Reshaping a nanobody interface on a nonstructural protein of Dulem virus 197

The surface that the nanobody covers on this nonstructural protein of Dulem virus 197 is made of helices and neighbouring strands, with nonpolar side chains lying among charged ones. The sequence modelled may be just one domain of the protein. Every structure and every effect on binding reported here comes from computation, and none from experiment.

Target sequence: MTIFAIYDLKAKKFVSYYVVDNTADFIRSIVSLVNSGKEENNLVKYSDEFELYKIGVIDSIDGSISALHELVGLLSDFRGAVAHV

Starting nanobody sequence: QVQLQESGGGLVQAGGSLRLSCAASGRSLSKYSVGWFRQAPGKEREFVATVAKRSDTPVYADFVKGRFTLSRDNAKNMVYLQMNSLKPEDTAVYYCGATLFRNAVRDDEDMLYWGQGTQVTVSS

Residues are numbered sequentially along each chain, without an antibody numbering scheme. At the outset, the binder's CDR3 loop lays L100, F101 and L112 against a nonpolar patch formed by the target's I27, V72 and F78. Binder R102 makes a backbone-to-backbone hydrogen bond with target V72. Salt bridges join binder K53 and R102 to target D77, and binder D107 and D110 to target K54. Each trial changes the template, meaning the best design so far, and is compared with it.

In the first trial, the model says that R27W, F101Y, R102Y and L112N weaken the interface. The variant cannot be placed reliably, so its new contacts are unknown. Tyrosine lacks the charge that binder R102 offers target D77, and asparagine is a polar substitute for the leucine against target I27. Either could contribute.

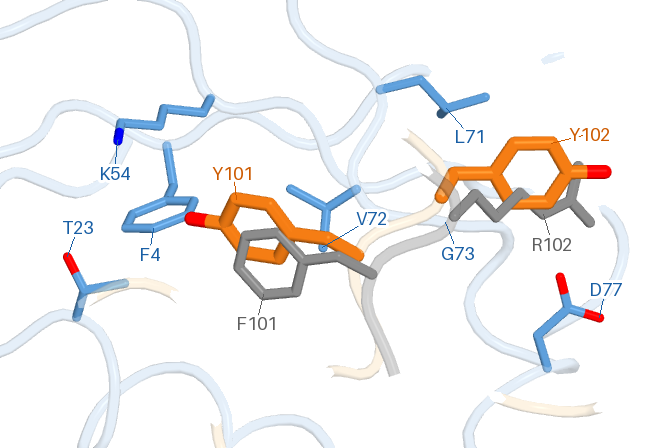
Binder changes R102Y and F101Y near target V72 and D77, with old side chains in gray, new ones in orange and target residues in blue. Only one of the repeated predictions is pictured each time, with dashes for its possible hydrogen bonds; the description keeps to bonds found in a majority of the models.

The next trial concerns R27S and L100F, and predicted binding worsens. In the template, binder R27 hydrogen-bonds to the backbone of target G80, and binder L100 rests on target F78. Serine has far less reach and phenylalanine needs more room, but without a dependable model of the complex both explanations are tentative.

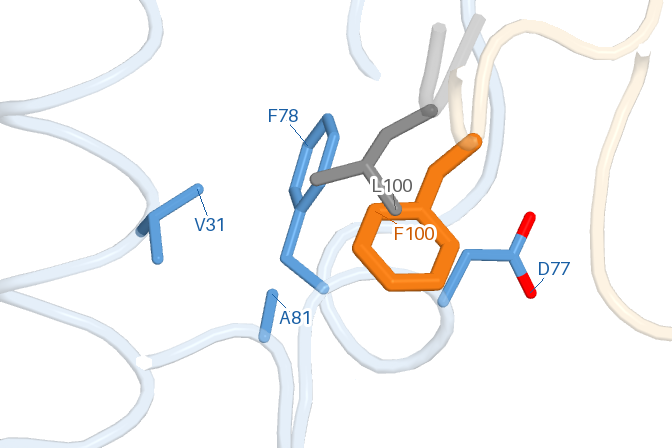
L100F beside target V31 and F78.

With R27G, N103Q and L112K, computed binding suffers, and the binder's position becomes uncertain. Binder N103 only grazes target E70 and L71, so the likelier costs are removing the arginine side chain and bringing a charged lysine to the nonpolar target I27.

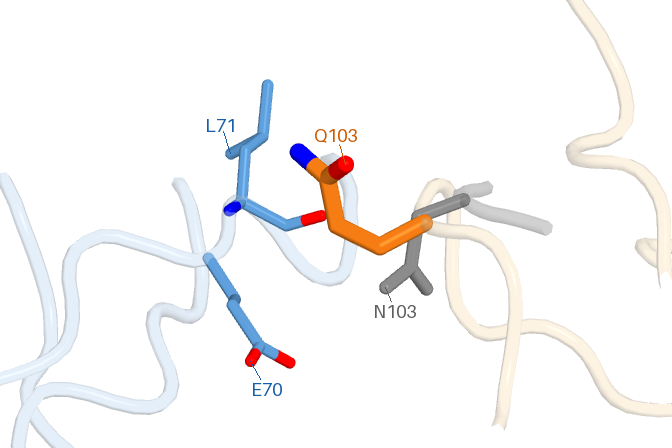
N103Q beside target E70 and L71.

The variant with R27N, L100Y, R102N and D107Y likely engages the target less well. No trustworthy arrangement emerges. It gives up charges that pair with target D77 and K54 and enlarges the residue facing target F78, and these effects cannot be separated.

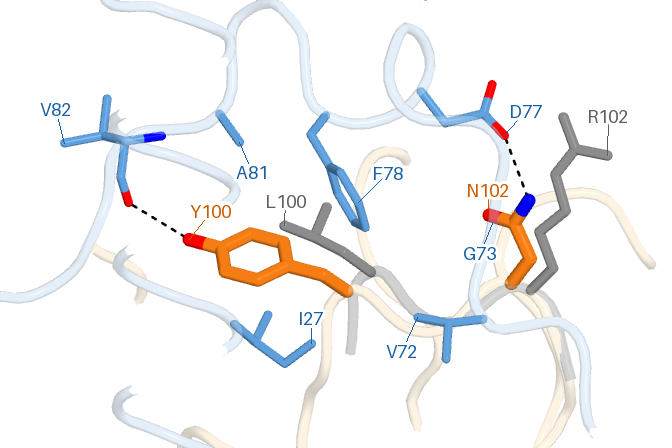
R102N and L100Y near target V72, D77 and F78.

As a result of R54Y, R102G, N103G and D110S, predicted affinity is lost. Binder R54 has no stable contact in the template, but R102 and D110 each hold a salt bridge. Adjacent glycines may also loosen CDR3 where it meets the target strand, although the complex is too uncertain to show this.

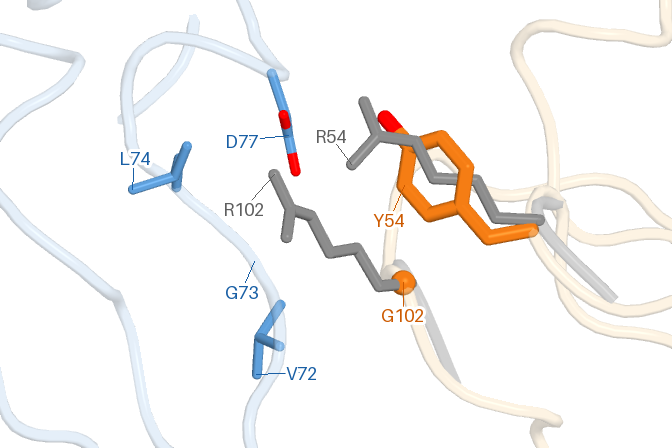
R102G and R54Y, overlaid on the template's pose, near target V72 and D77.

According to the model, L100M, R102E and Y113Q weaken the interface. The variant finds no clear placement. Binder Y113 merely brushes target V82, whereas glutamate at 102 reverses the charge facing target D77, making repulsion a plausible cause.

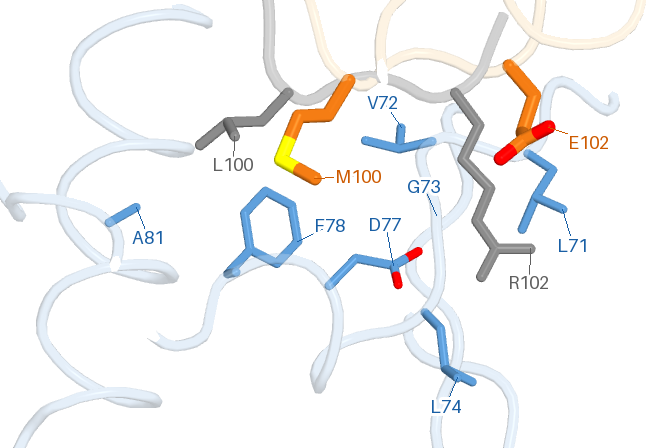
R102E and L100M near target D77 and F78.

For K53E and D107Y, the predicted consequence is poorer binding. Both remove a salt-bridging side chain from the binder, the first facing target D77 and the second target K54. Glutamate could also repel D77. The resulting structure is too doubtful to apportion the loss.

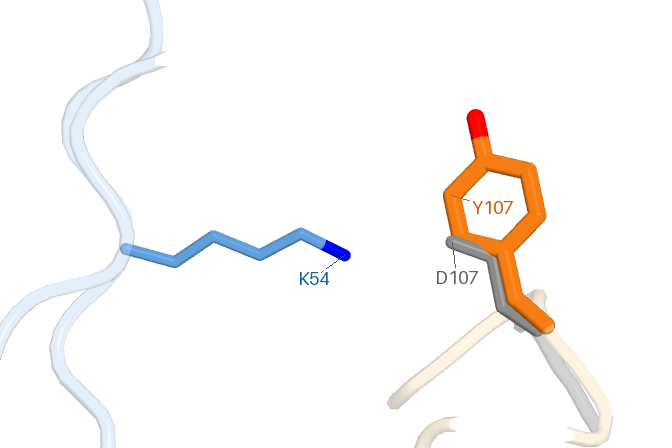
D107Y beside target K54.

On the matter of R27Y, L100W, R102M and D107Q, modelled binding suffers. Methionine could imitate the packing of binder R102 along target V72, G73 and L74, but not its attraction to D77. Tryptophan may crowd target F78. Neither idea can be checked, since the binder has no well-defined position.

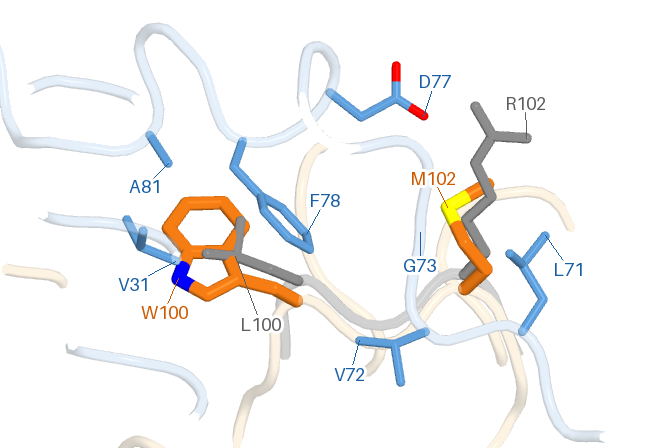
R102M and L100W near target V72, D77 and F78.

Engagement by the F101L, R102K and D110G variant likely fades, and its placement is unresolved. Lysine preserves the charge at 102, so that charge alone does not secure the interface. The variant also lacks the ring lying on target I27 and V72 and one of the acids paired with target K54.

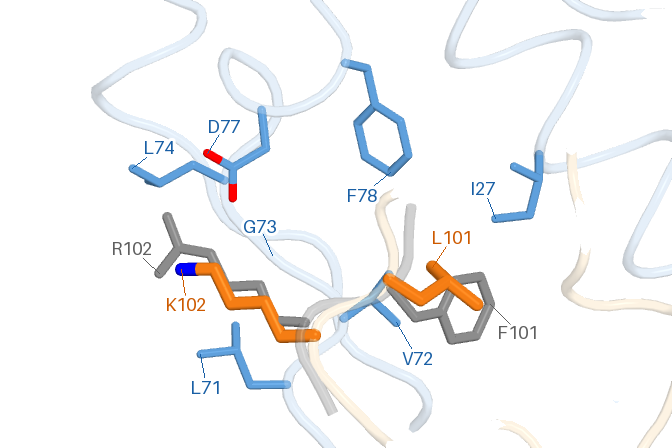
R102K and F101L near target I27, V72 and D77.

With K31L and N103G, predicted affinity is essentially neither gained nor lost. Binder position 31 makes no lasting contact before or after, and glycine gives up only a marginal touch on target E70 and L71. Binder F101 additionally reaches target T23. The N103 side chain thus appears dispensable, and the starting design remains the template.

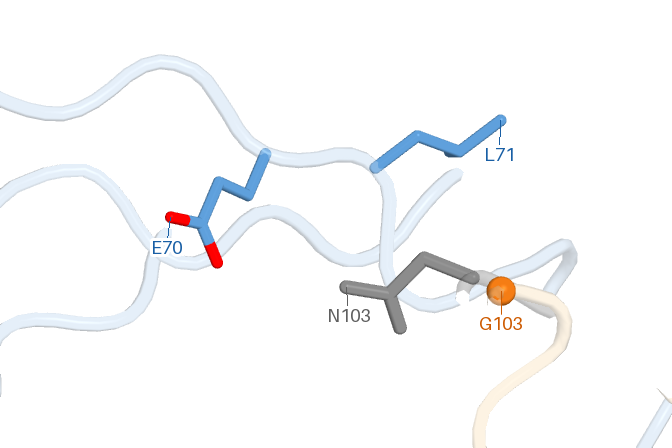
N103G beside target E70 and L71.

The model indicates that L100P, F101Y, E109L and Y113D leave the interface about as strong as before. Proline contacts target I27 as well as F78, and tyrosine keeps the ring packing on target I27 and V72. Binder L109 only skims target T23 and A24, and D113 makes no persistent contact. New interactions with target V82 and the backbone of D77 may offset the loss of binder D107's salt bridge and of R102's packing on target V72. The changes are not kept.

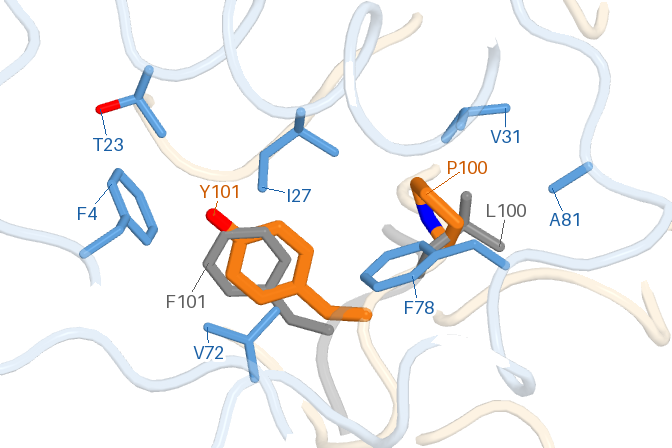
F101Y and L100P near target I27, V72 and F78.

Next come K31F, L100V and E109D, and predicted binding improves. Phenylalanine gives binder position 31 a footing on target G80 and A81, while valine fits against target V31 and F78. The shorter acid at 109 has only a faint contact with target T23 and A24. Elsewhere, binder Y32 reaches target A81, binder R54 pairs with target D77, and binder R102 shifts its packing to target L71. Broader coverage by CDR1 may explain the gain, although no change is isolated. This variant becomes the template.

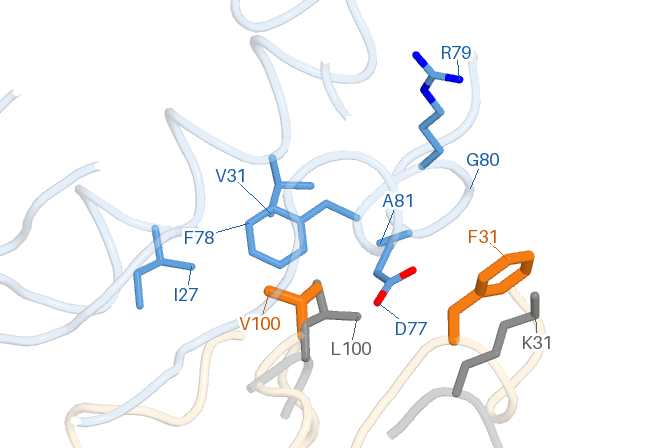
L100V and K31F near target V31, F78, G80 and A81.

With V100Y and F101R, computed binding suffers greatly, and no credible complex forms. A large ring replaces the compact valine against target V31 and F78, and a charge replaces the binder's phenylalanine. Both seem ill suited to the nonpolar patch.

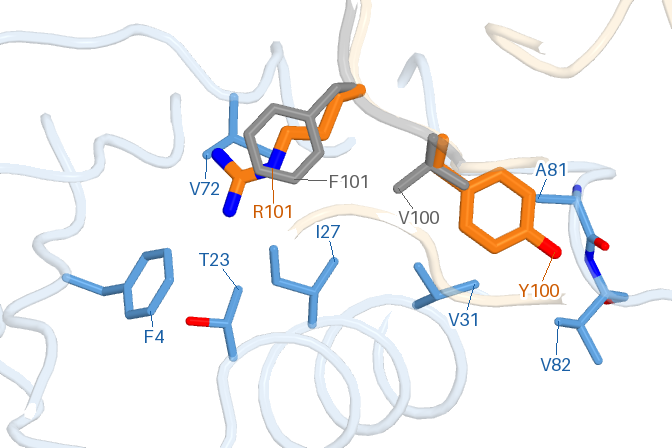
V100Y and F101R, overlaid on the template's pose, near target I27, V31 and V72.

The variant carrying R27V, R54N, D109T and L112Y likely loses much of its engagement. In the template, binder R27 lies on target A83, R54 pairs with target D77, and L112 nestles against target A24, I27 and R28. Losing the salt bridge or crowding that helix could be responsible, but the variant's structure is too uncertain to say.

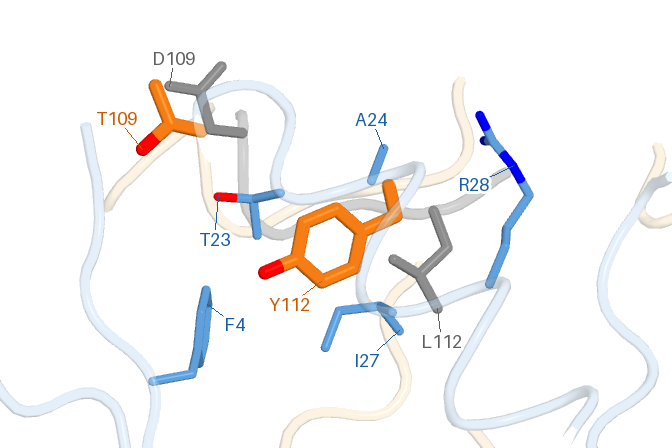
L112Y and D109T near target T23, A24, I27 and R28.

As a result of A52G, V100L, R106S and L112M, predicted affinity is gained. Binder positions 52 and 106 have no sustained contact before or after. The restored leucine at 100 now packs on target I27, and methionine retains contact with target A24 and I27 and the backbone hydrogen bond to R28. Binder F101 gains target T23 and D107 regains its salt bridge, while Y32 leaves target A81. A better-seated CDR3 is one possible reading. All four changes enter the template.

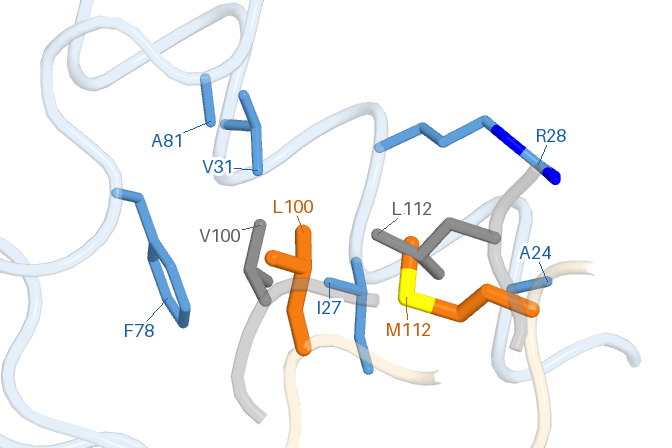
L112M and V100L near target A24, I27 and R28.

The model says that V34A, D107R and M112L weaken the interface sharply. Arginine at 107 puts a positive charge close to target K54, where there was a salt bridge. Leucine still packs on target A24 and I27 but loses the hydrogen bond to R28, and binder position 34 stays out of contact. Since leucine served in earlier templates, repulsion is the more probable cause.

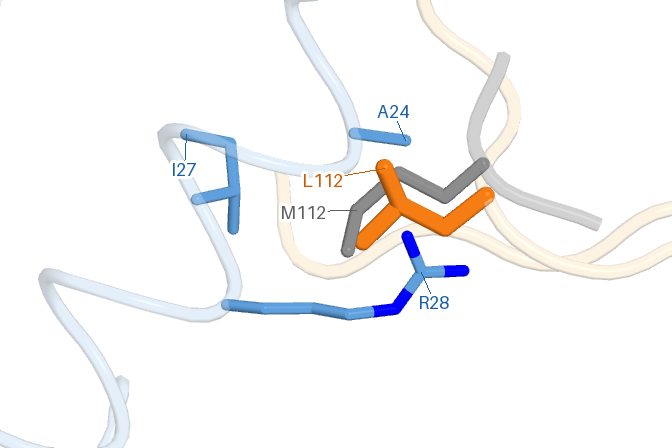
M112L beside target A24, I27 and R28.

In the case of F101R, D109Y and D110G, predicted binding worsens severely, leaving the binder without a convincing placement. The template's F101 spans target T23, I27, K54 and V72, and its D110 pairs with target K54. The variant removes that ring and two acids while adding a positive charge near the lysine, a seemingly poor match.

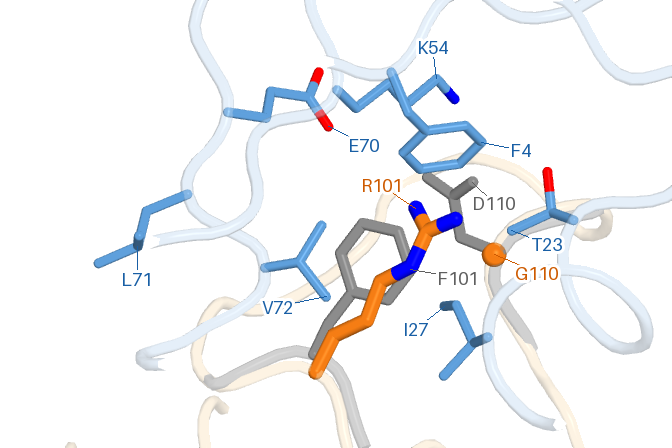
F101R and D110G, overlaid on the template's pose, near target I27, K54 and V72.

With F101R, D107N and D110Y, modelled binding suffers heavily, and the complex is again unresolved. Both acids paired with target K54 are gone. Arginine at 101 has now accompanied each of several large losses, which casts suspicion on it, though it never appears alone.

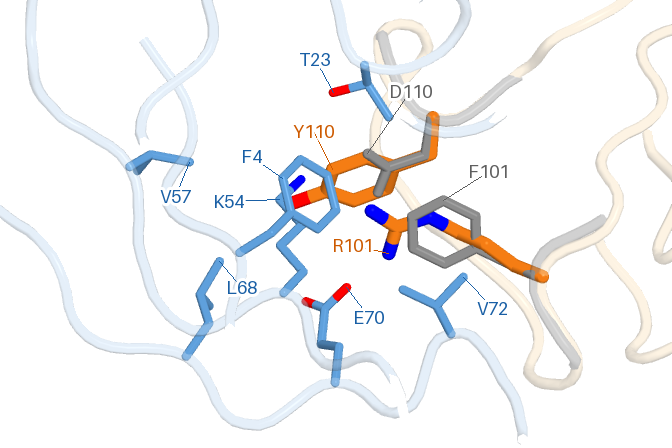
F101R and D110Y, overlaid on the template's pose, near target K54, E70 and V72.

The G26D and D107Y variant's engagement with the target likely intensifies greatly. Binder position 26 has no regular contact in either form. Tyrosine at 107 trades the salt bridge with target K54 for packing on target L68 and E70, while binder D109 and D110 pair with the lysine. Binder R27 packs on target A83, and F31 and Y32 on H84, although R102's packing on target L71 and M112's hydrogen bond to R28 are lost. The ring plausibly extends the covered surface, but G26D may share the credit. The earlier losses involving D107Y came with other partners and another template. Both changes are kept.

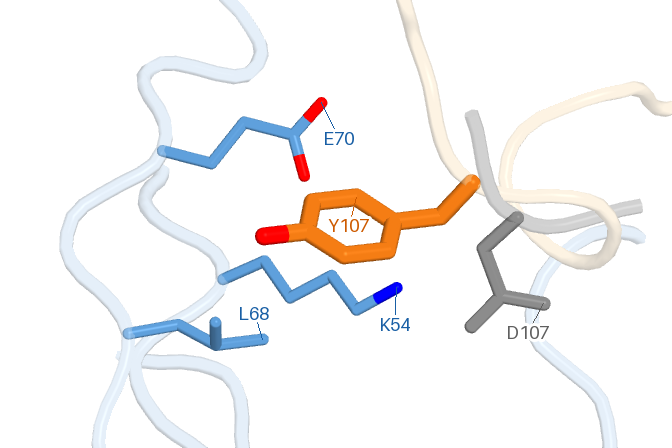
D107Y beside target K54, L68 and E70.

This variant is the best overall, with a confidently modelled interface and much stronger predicted binding than the starting design. It carries G26D, K31F, A52G, R106S, D107Y, E109D and L112M.

Final nanobody sequence: QVQLQESGGGLVQAGGSLRLSCAASDRSLSFYSVGWFRQAPGKEREFVATVGKRSDTPVYADFVKGRFTLSRDNAKNMVYLQMNSLKPEDTAVYYCGATLFRNAVSYDDDMMYWGQGTQVTVSS

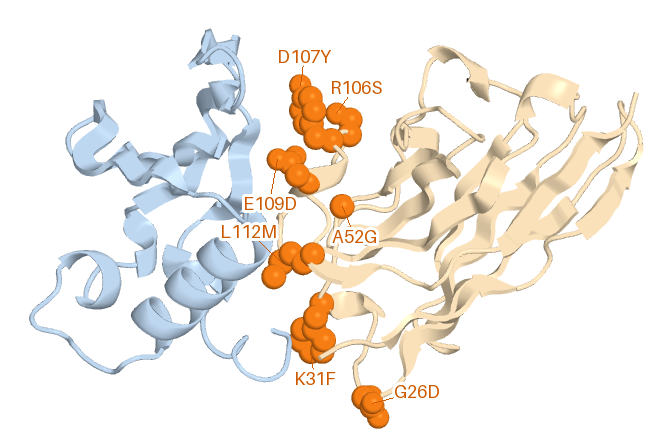
The final complex, with the target in pale blue, the binder in pale orange and side chains that differ from the start as orange spheres.

The predictions favor a nonpolar CDR3 core over target I27 and V72: an aromatic ring at binder position 101, leucine or a more compact residue at 100, and methionine or leucine at 112. Around it, they favor arginines at binder positions 102 and 54 for target D77, the backbone hydrogen bond from 102 to target V72, and acids at 109 and 110 for target K54. At the margins, the preferred design sets a tyrosine at 107 on target L68 and E70, and binder R27, F31 and Y32 along the target's C-terminal tail.

They disfavor large rings at binder position 100, arginine at 101, polar replacements at 112, like charges facing target K54 or D77, and replacing binder R27, R102 or D110. Because every trial combines changes, these preferences are inferences from recurring patterns.